# Fitting a minibinder to a Bacteroidia nucleotidyltransferase domain

A helical phenylalanine, set among acidic side chains, marked the binding site on the target, a nucleotidyltransferase domain-containing protein from Bacteroidia. Nothing was measured: all structures and outcomes were computed.

Target: MTKRENILSLVKNRIKEIDPDSRILLFGSRARGESHPDSDWDFLILSNRTVDRDFQNRIYDTLFEAELETDEVLTGVVQNLTIWDDLKMTSFYQNVLQEGIEC

Starting 76-residue binder: SLELYLFVKGKIAEAGEIGENPSKRKLRNIRKRLYAEVKEKLPNKSDDEVIPILGAHWKQGLEEVLAEKAAEAAAQ

This is the structural model for those sequences.
């Protein structure tokens, strides 16, 4: 598997251990094909759960574990799926719609 | 504990070169170094136990250090 495939699979699997029904999307320069070797990996995590502090911290801690394993910078935006649907008019939503790659 | 909190905050501040908007890579590198140091302070705790302990202290400590630096800049 390529480095890209390894990173996406690792993050997907680790997030799904916390929330099996989540959707994980890559966005930003890595999704656009405009990345440099030291570019961040930006993930959107969409969940049917209430996104409270404990849930967010579990997601962030798991991404940090993945950073320890891969020497990459792995960042996440965690959002409730219903709230995400309400953000359709924002530039962020439209950018993810255009460039996002579901993992 | 208060002692661990002050240690984490002190190390973030000691890294000293945090600007108003530090890069995600710089912050990741600081947190990785802190992880190793906190493990040394908590030799009886597993990795699974240290990760959330560091996570909680990291968030609080970083927010406070950045707020202090912003206040210092505004006072100059």
């Amino acid at each position: 598997m390529t480095k890209r495939e390894n990173i996406l699979s690792l993050v997907k699997n680790r997030i799904k251990e916390i929330d099996p029904d989540s959707r994980i999307l890559l966005f930003g320069s890595r999704a656009r094909g405009e990345s440099h070797p030291d570019s961040d990996w930006d993930f959107l995590i969409l969940s049917n759960r209430t996104v409270d502090r404990d849930f967010q911290n579990r997601i962030y801690d798991t991404l940090f574990e993945a950073e320890l394993e891969t020497d990459e910078v792995l960042t996440g935006v965690v959002q409730n799926l219903t709230i995400w649907d309400d953000l359709k008019m924002t530039s962020f939503y439209q950018n993810v719609l255009q460039e996002g790659i579901e993992c | 504990s208060l002692e661990l909190y002050l240690f984490v905050k002190g190390k973030i501040a000691e890294a000293g070169e945090i600007g108003e908007n530090p890069s995600k890579r710089k912050l990741r590198n600081i947190r990785k170094r802190l992880y190793a140091e906190v493990k040394e302070k908590l030799p009886n705790k597993s990795d699974d136990e240290v990760i959330p302990i560091l996570g909680a202290h990291w968030k609080q400590g970083l927010e406070e250090v950045l707020a202090e630096k912003a206040a210092e800049a505004a006072a100059q």

Each mutant was made from the best binder so far, the incumbent, and compared with it.

## Mutant 1

Bearing arginine in place of Lys59, the binder was predicted to bind far more strongly. The lysine, on helix 3, had lain near the target's like-charged Arg53. Arginine instead hydrogen-bonded to target Asn57 and formed a salt bridge with Asp61. This mutant became the incumbent.

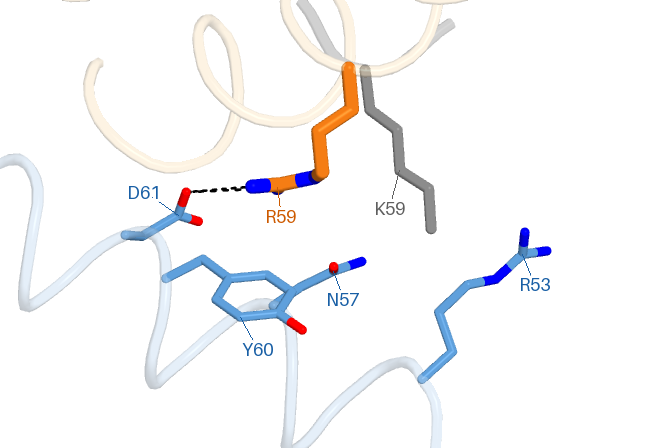
Arginine (orange) in place of Lys59 (gray), with target Arg53, Asn57, Tyr60 and Asp61 (blue). The close-ups each come from a single predicted structure, whose polar contacts are dashed; a bond that most other predictions lack is treated as absent in the text.

## Mutant 2

Alanine in place of Arg28 made the binder inferior in predicted binding. From helix 2, arginine had touched target Glu67 and Val73, paired with Asp71 and hydrogen-bonded to the backbone of Asp71 and Glu72. Alanine, probably too small for this patch, reached only Val73.

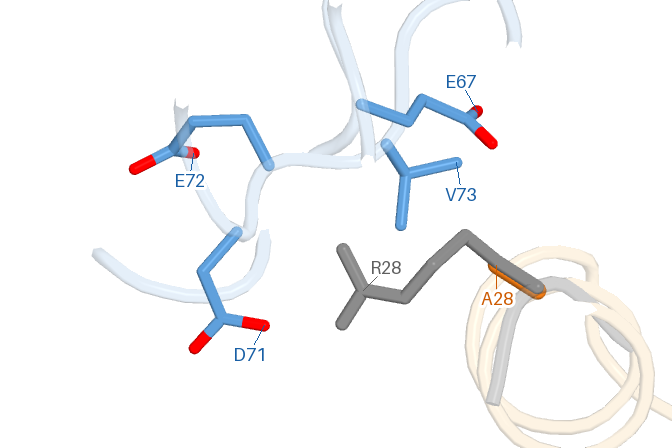
Alanine in place of Arg28, with target Glu67, Asp71, Glu72 and Val73.

## Mutant 3

With serine in place of Lys24 and glutamate in place of Arg31, the binder was a far weaker predicted hit. Lys24 had rested against target Asp40 and Thr75, while Arg31 had paired with target Asp61 and touched Phe64. No reliable pose emerged, perhaps because the combined charge shift suited this acidic surface poorly.

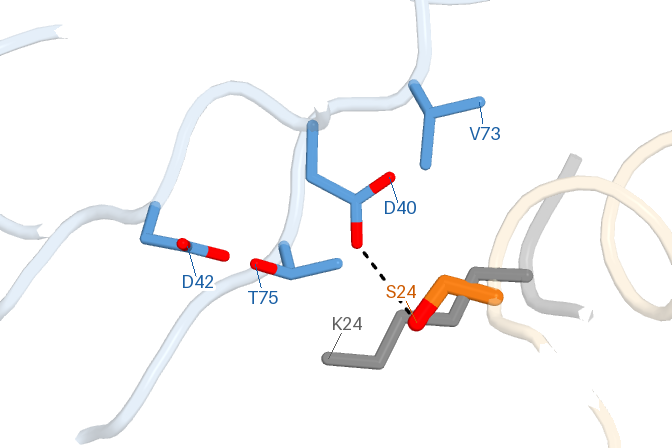
Serine in place of Lys24, with target Asp40, Asp42 and Thr75.

## Mutant 4

Next came leucine in place of Arg25 and alanine in place of Arg28, which greatly worsened modelled binding. Ala28 again reached only target Val73. Leucine still touched target Asp38 but lost Val73 and the hydrogen bond to the Asp38 backbone, plausibly compounding the cost of alanine alone.

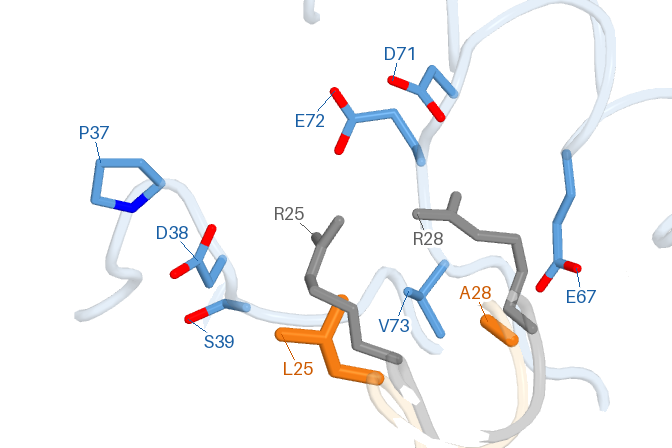
Leucine and alanine in place of Arg25 and Arg28, with target Asp38, Asp71 and Val73.

## Mutant 5

With lysine in place of both Asn21 and Arg59, the computed complex was far less stable. Loop position 21 made no lasting contact either way. Lys59 abandoned target Asn57 and Asp61 and lay near Arg53 again, a reversal of mutant 1 that probably explained the loss.

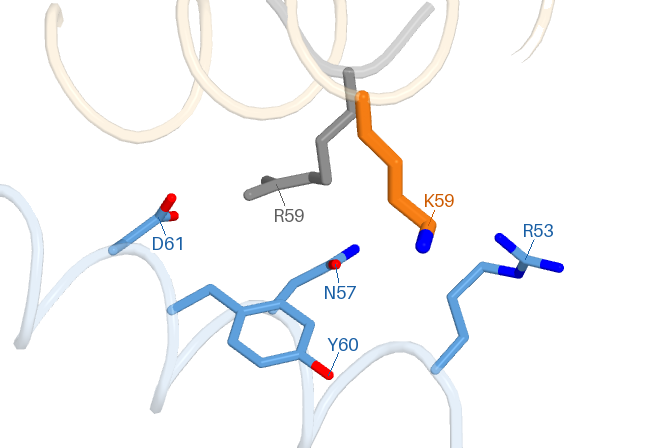
Lysine in place of Arg59, with target Arg53, Asn57 and Asp61.

## Mutant 6

Taken on its own, arginine in place of Ile51 strongly disfavored predicted binding. Isoleucine had nestled against target Asp61 and Phe64, and the mutant could not be placed with confidence. A long, charged side chain apparently fitted poorly beside the ring, despite the neighboring acids.

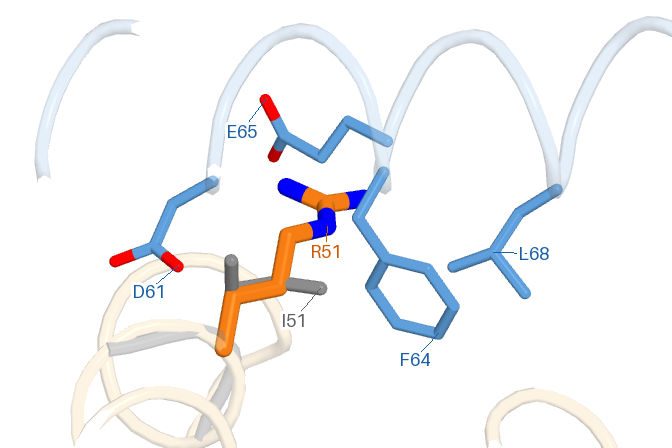
Arginine in place of Ile51, overlaid on the incumbent's pose, with target Asp61, Phe64 and Glu65.

## Mutant 7

Bearing histidine in place of Arg59, the binder was expected to bind less strongly. Histidine touched target Asn57 and Tyr60 and hydrogen-bonded to Asp61. That seemed a poor exchange for arginine's salt bridge and its hydrogen bond to Asn57.

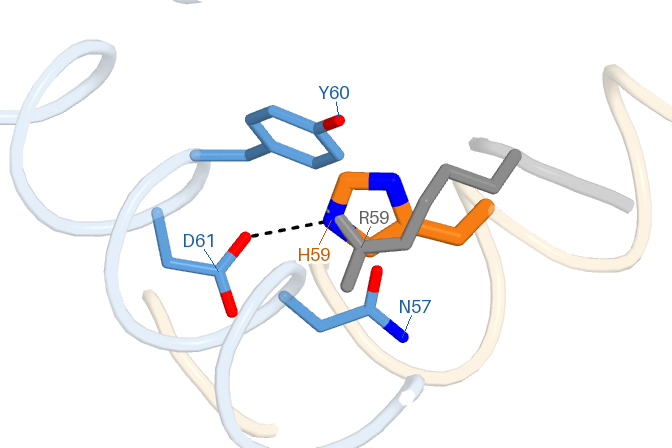
Histidine in place of Arg59, with target Asn57, Tyr60 and Asp61.

## Mutant 8

Arginine in place of Lys32 left the binder inferior to the incumbent in computed binding. Both residues touched target Leu68, but arginine traded the Asp71 salt bridge for backbone hydrogen bonds to target Glu67, Leu68 and Thr70. The charge pair may have been worth more.

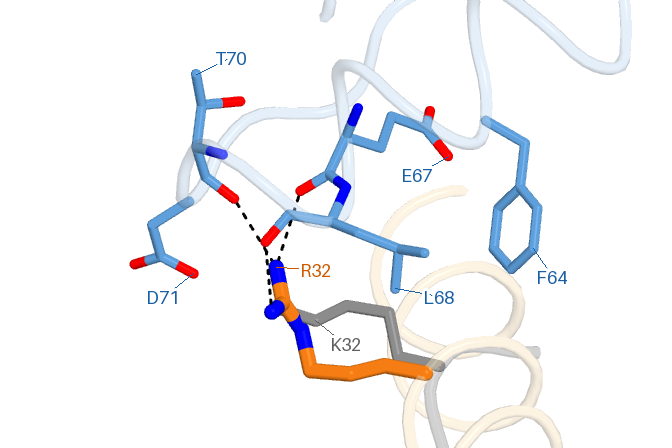
Arginine in place of Lys32, with target Glu67, Leu68, Thr70 and Asp71.

## Mutant 9

With phenylalanine in place of Arg28 and lysine in place of Asp48, the binder was a stronger predicted hit. Phe28 gave up arginine's polar bonds but lay against target Phe64, Glu67, Leu68, Asp71 and Val73. Lys48 turned a like-charge approach to target Glu65 into a salt bridge. Broader packing, better charge matching or both could have helped, and the two replacements were carried forward.

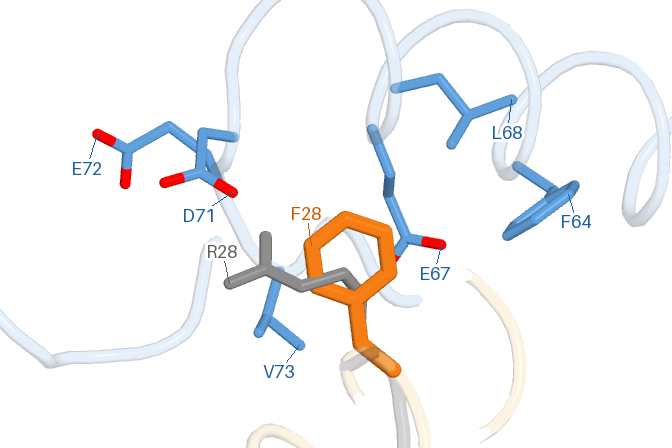
Phenylalanine in place of Arg28, with target Phe64, Leu68, Asp71 and Val73.

## Mutant 10

Aspartate in place of Ile51, with lysine in place of Arg59, greatly worsened predicted binding. No dependable pose was found. Aspartate presumably set a negative charge against target Asp61 and Phe64, while Lys59 had already fared badly, so the causes could not be separated.

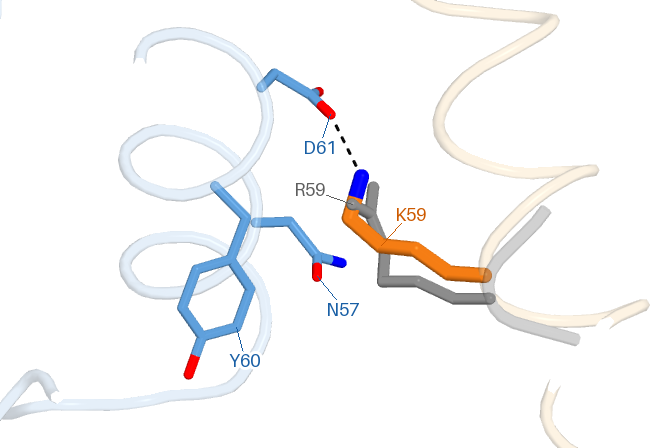
Lysine in place of Arg59, with target Asn57, Tyr60 and Asp61.

## Mutant 11

With valine in place of Arg31 and phenylalanine in place of Lys32, the complex was predicted to be far less stable. Its geometry was uncertain, but neither nonpolar replacement could have kept the former salt bridges to target Asp61 and Asp71.

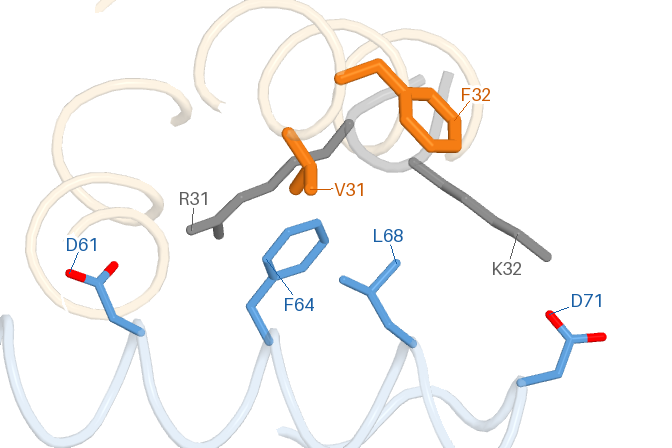
Valine and phenylalanine in place of Arg31 and Lys32, overlaid on the incumbent's pose, with target Asp61, Phe64, Leu68 and Asp71.

## Mutant 12

Taken together, methionine in place of Leu54 and lysine in place of Gly55 strongly disfavored modelled binding. Methionine still met target Phe64, and lysine paired with target Asp61, which glycine had only grazed. However, binder Arg31 lost its own bridge to Asp61, binder Phe28 left Phe64, and binder Arg59 lost its Asn57 hydrogen bond, suggesting crowding.

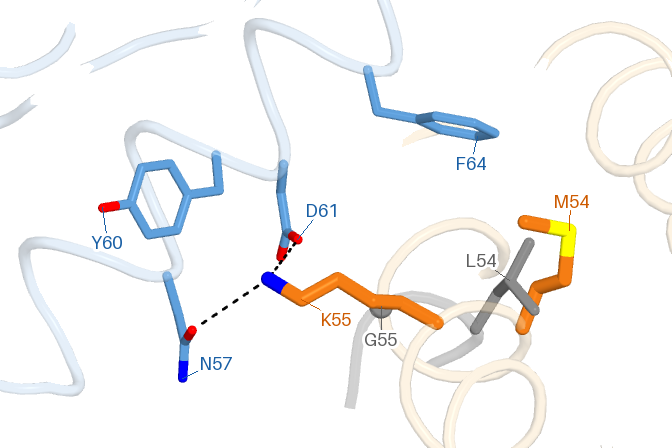
Methionine and lysine in place of Leu54 and Gly55, with target Asn57, Asp61 and Phe64.

## Mutant 13

Bearing aspartate in place of Tyr35, the binder was predicted to bind less strongly. Tyrosine had covered target Phe64 and Leu68, whereas aspartate reached only Phe64. A short, charged side chain was probably a poor cover for this hydrophobic pair.

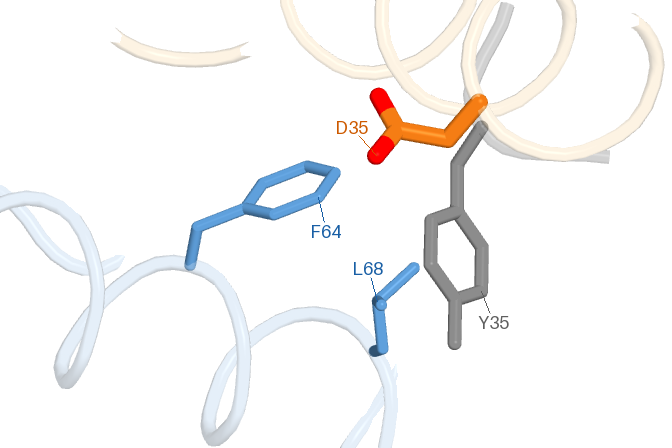
Aspartate in place of Tyr35, with target Phe64 and Leu68.

## Mutant 14

Valine in place of Leu54 made the binder inferior in expected affinity. Both residues touched target Phe64, while binder Arg31 switched from target Asp61 to Glu67. The contacts gave no clear explanation, though the shorter valine may have fitted less snugly.

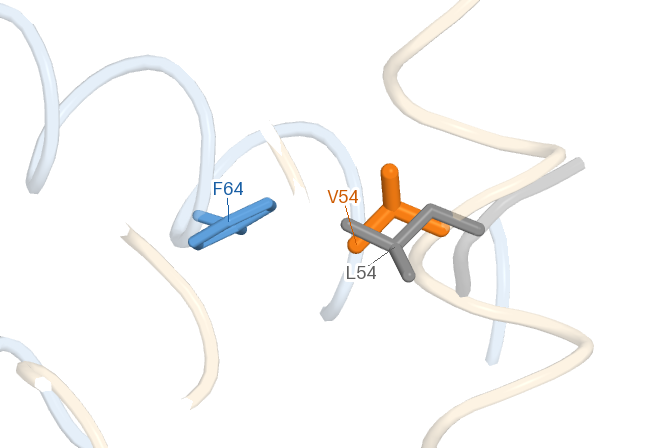
Valine in place of Leu54, with target Phe64.

## Mutant 15

With alanine in place of Gly10 and lysine in place of Arg59, the binder was a weaker computed hit. Position 10, on helix 1, had no persistent target contact in either form. Lys59, the likelier cause, again lost target Asn57 and Asp61 and approached Arg53.

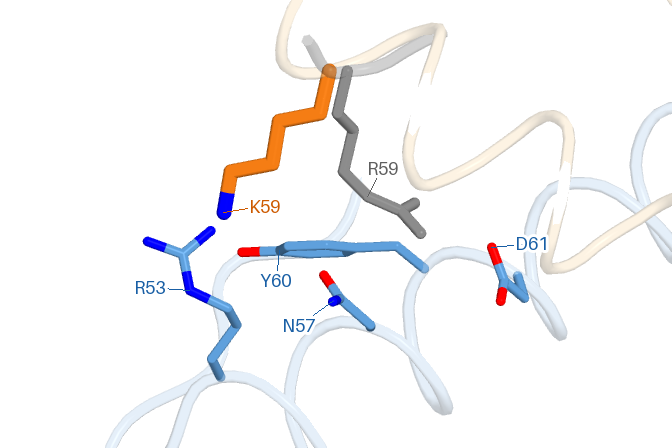
Lysine in place of Arg59, with target Arg53, Asn57 and Asp61.

## Mutant 16

Next came tyrosine in place of Arg31, which worsened predicted binding. Tyrosine kept contact with target Phe64 but lacked the Asp61 salt bridge, and binder Leu54 parted from Phe64. The bulky ring may have disturbed its neighbors' packing.

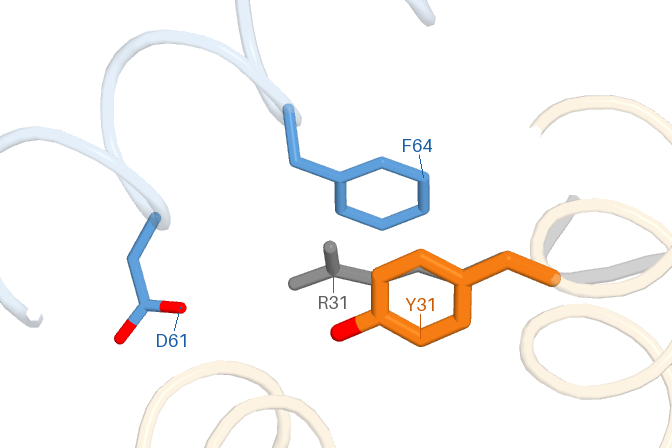
Tyrosine in place of Arg31, with target Asp61 and Phe64.

## Mutant 17

With isoleucine in place of Gly16, the modelled complex was more stable. Neither loop residue touched the target consistently, so contacts did not explain the gain. Isoleucine may have made the loop less flexible. This mutant became the incumbent.

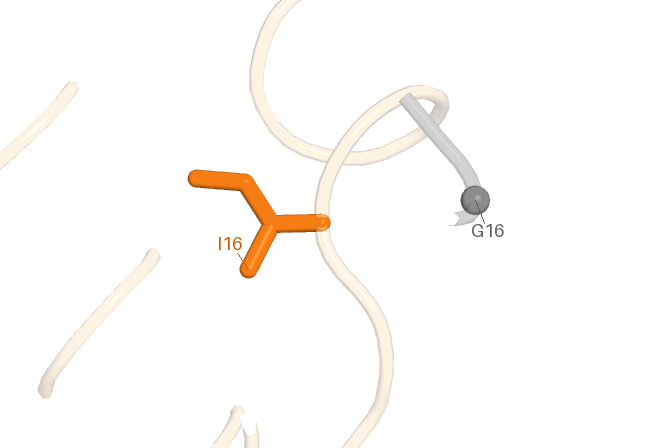
Isoleucine in place of Gly16, with the old binder overlaid on the new pose and no target residue near enough to draw.

## Mutant 18

Taken together, glutamine in place of Arg31 and glutamate in place of Pro52 appeared neutral for predicted binding. Glutamine kept contact with target Phe64 without bridging to Asp61, which position 52 still only brushed. Binder Ile51 and Arg59 gained contacts with target Leu68 and Tyr60, respectively, perhaps compensating. The incumbent stayed.

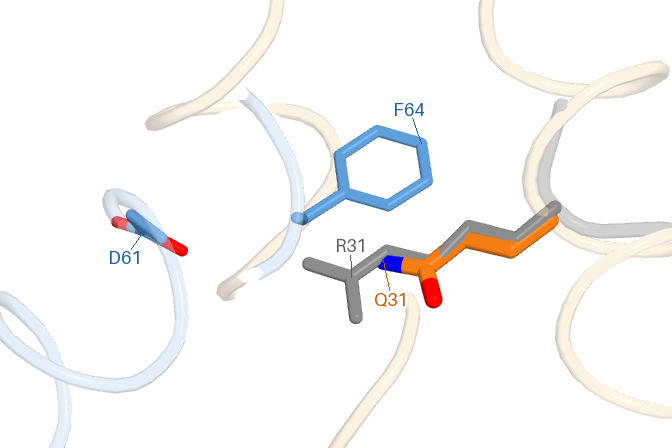
Glutamine in place of Arg31, with target Asp61 and Phe64.

## The resulting design

The best design carried Ile16, Phe28, Lys48 and Arg59. It had a confidently modelled interface and was predicted to bind far better than the start.

Final binder: SLELYLFVKGKIAEAIEIGENPSKRKLFNIRKRLYAEVKEKLPNKSDKEVIPILGAHWRQGLEEVLAEKAAEAAAQ

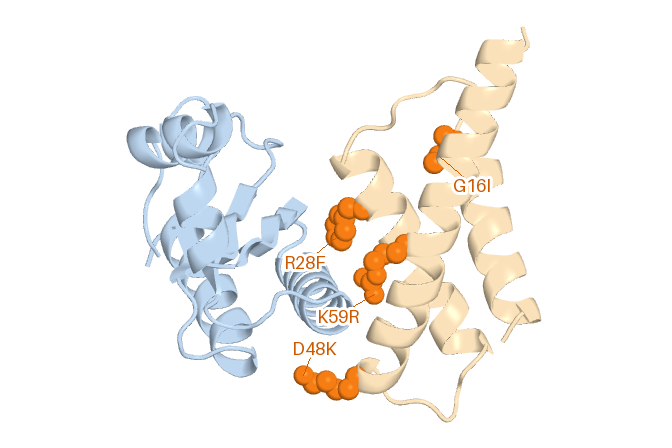
The final complex, with the target pale blue, the binder pale orange and side chains differing from the start as orange spheres.

## What the target wanted

The predictions favored hydrophobic cover around target Phe64 and Leu68, supplied by binder Phe28, Tyr35, Ile51 and Leu54. Around it they favored well-placed positive charges: binder Arg59 for target Asn57 and Asp61, binder Lys32 for target Asp71, and binder Lys48 for target Glu65, although Lys48 and Phe28 were only tested together. Binder Lys24 and Arg25 lay along the target's acidic loops. Binder position 31 seemed to suit a flexible polar side chain, either arginine or, alongside Glu52, glutamine. Ile16 helped without steady contact.

Among single replacements, the predictions argued against alanine at 28, tyrosine at 31, arginine at 32 or 51, aspartate at 35, valine at 54, and lysine or histidine at 59. They also disfavored enlarging 54 and 55 together, and removing basic residues in pairs from helix 2, which faced so many of the target's acids.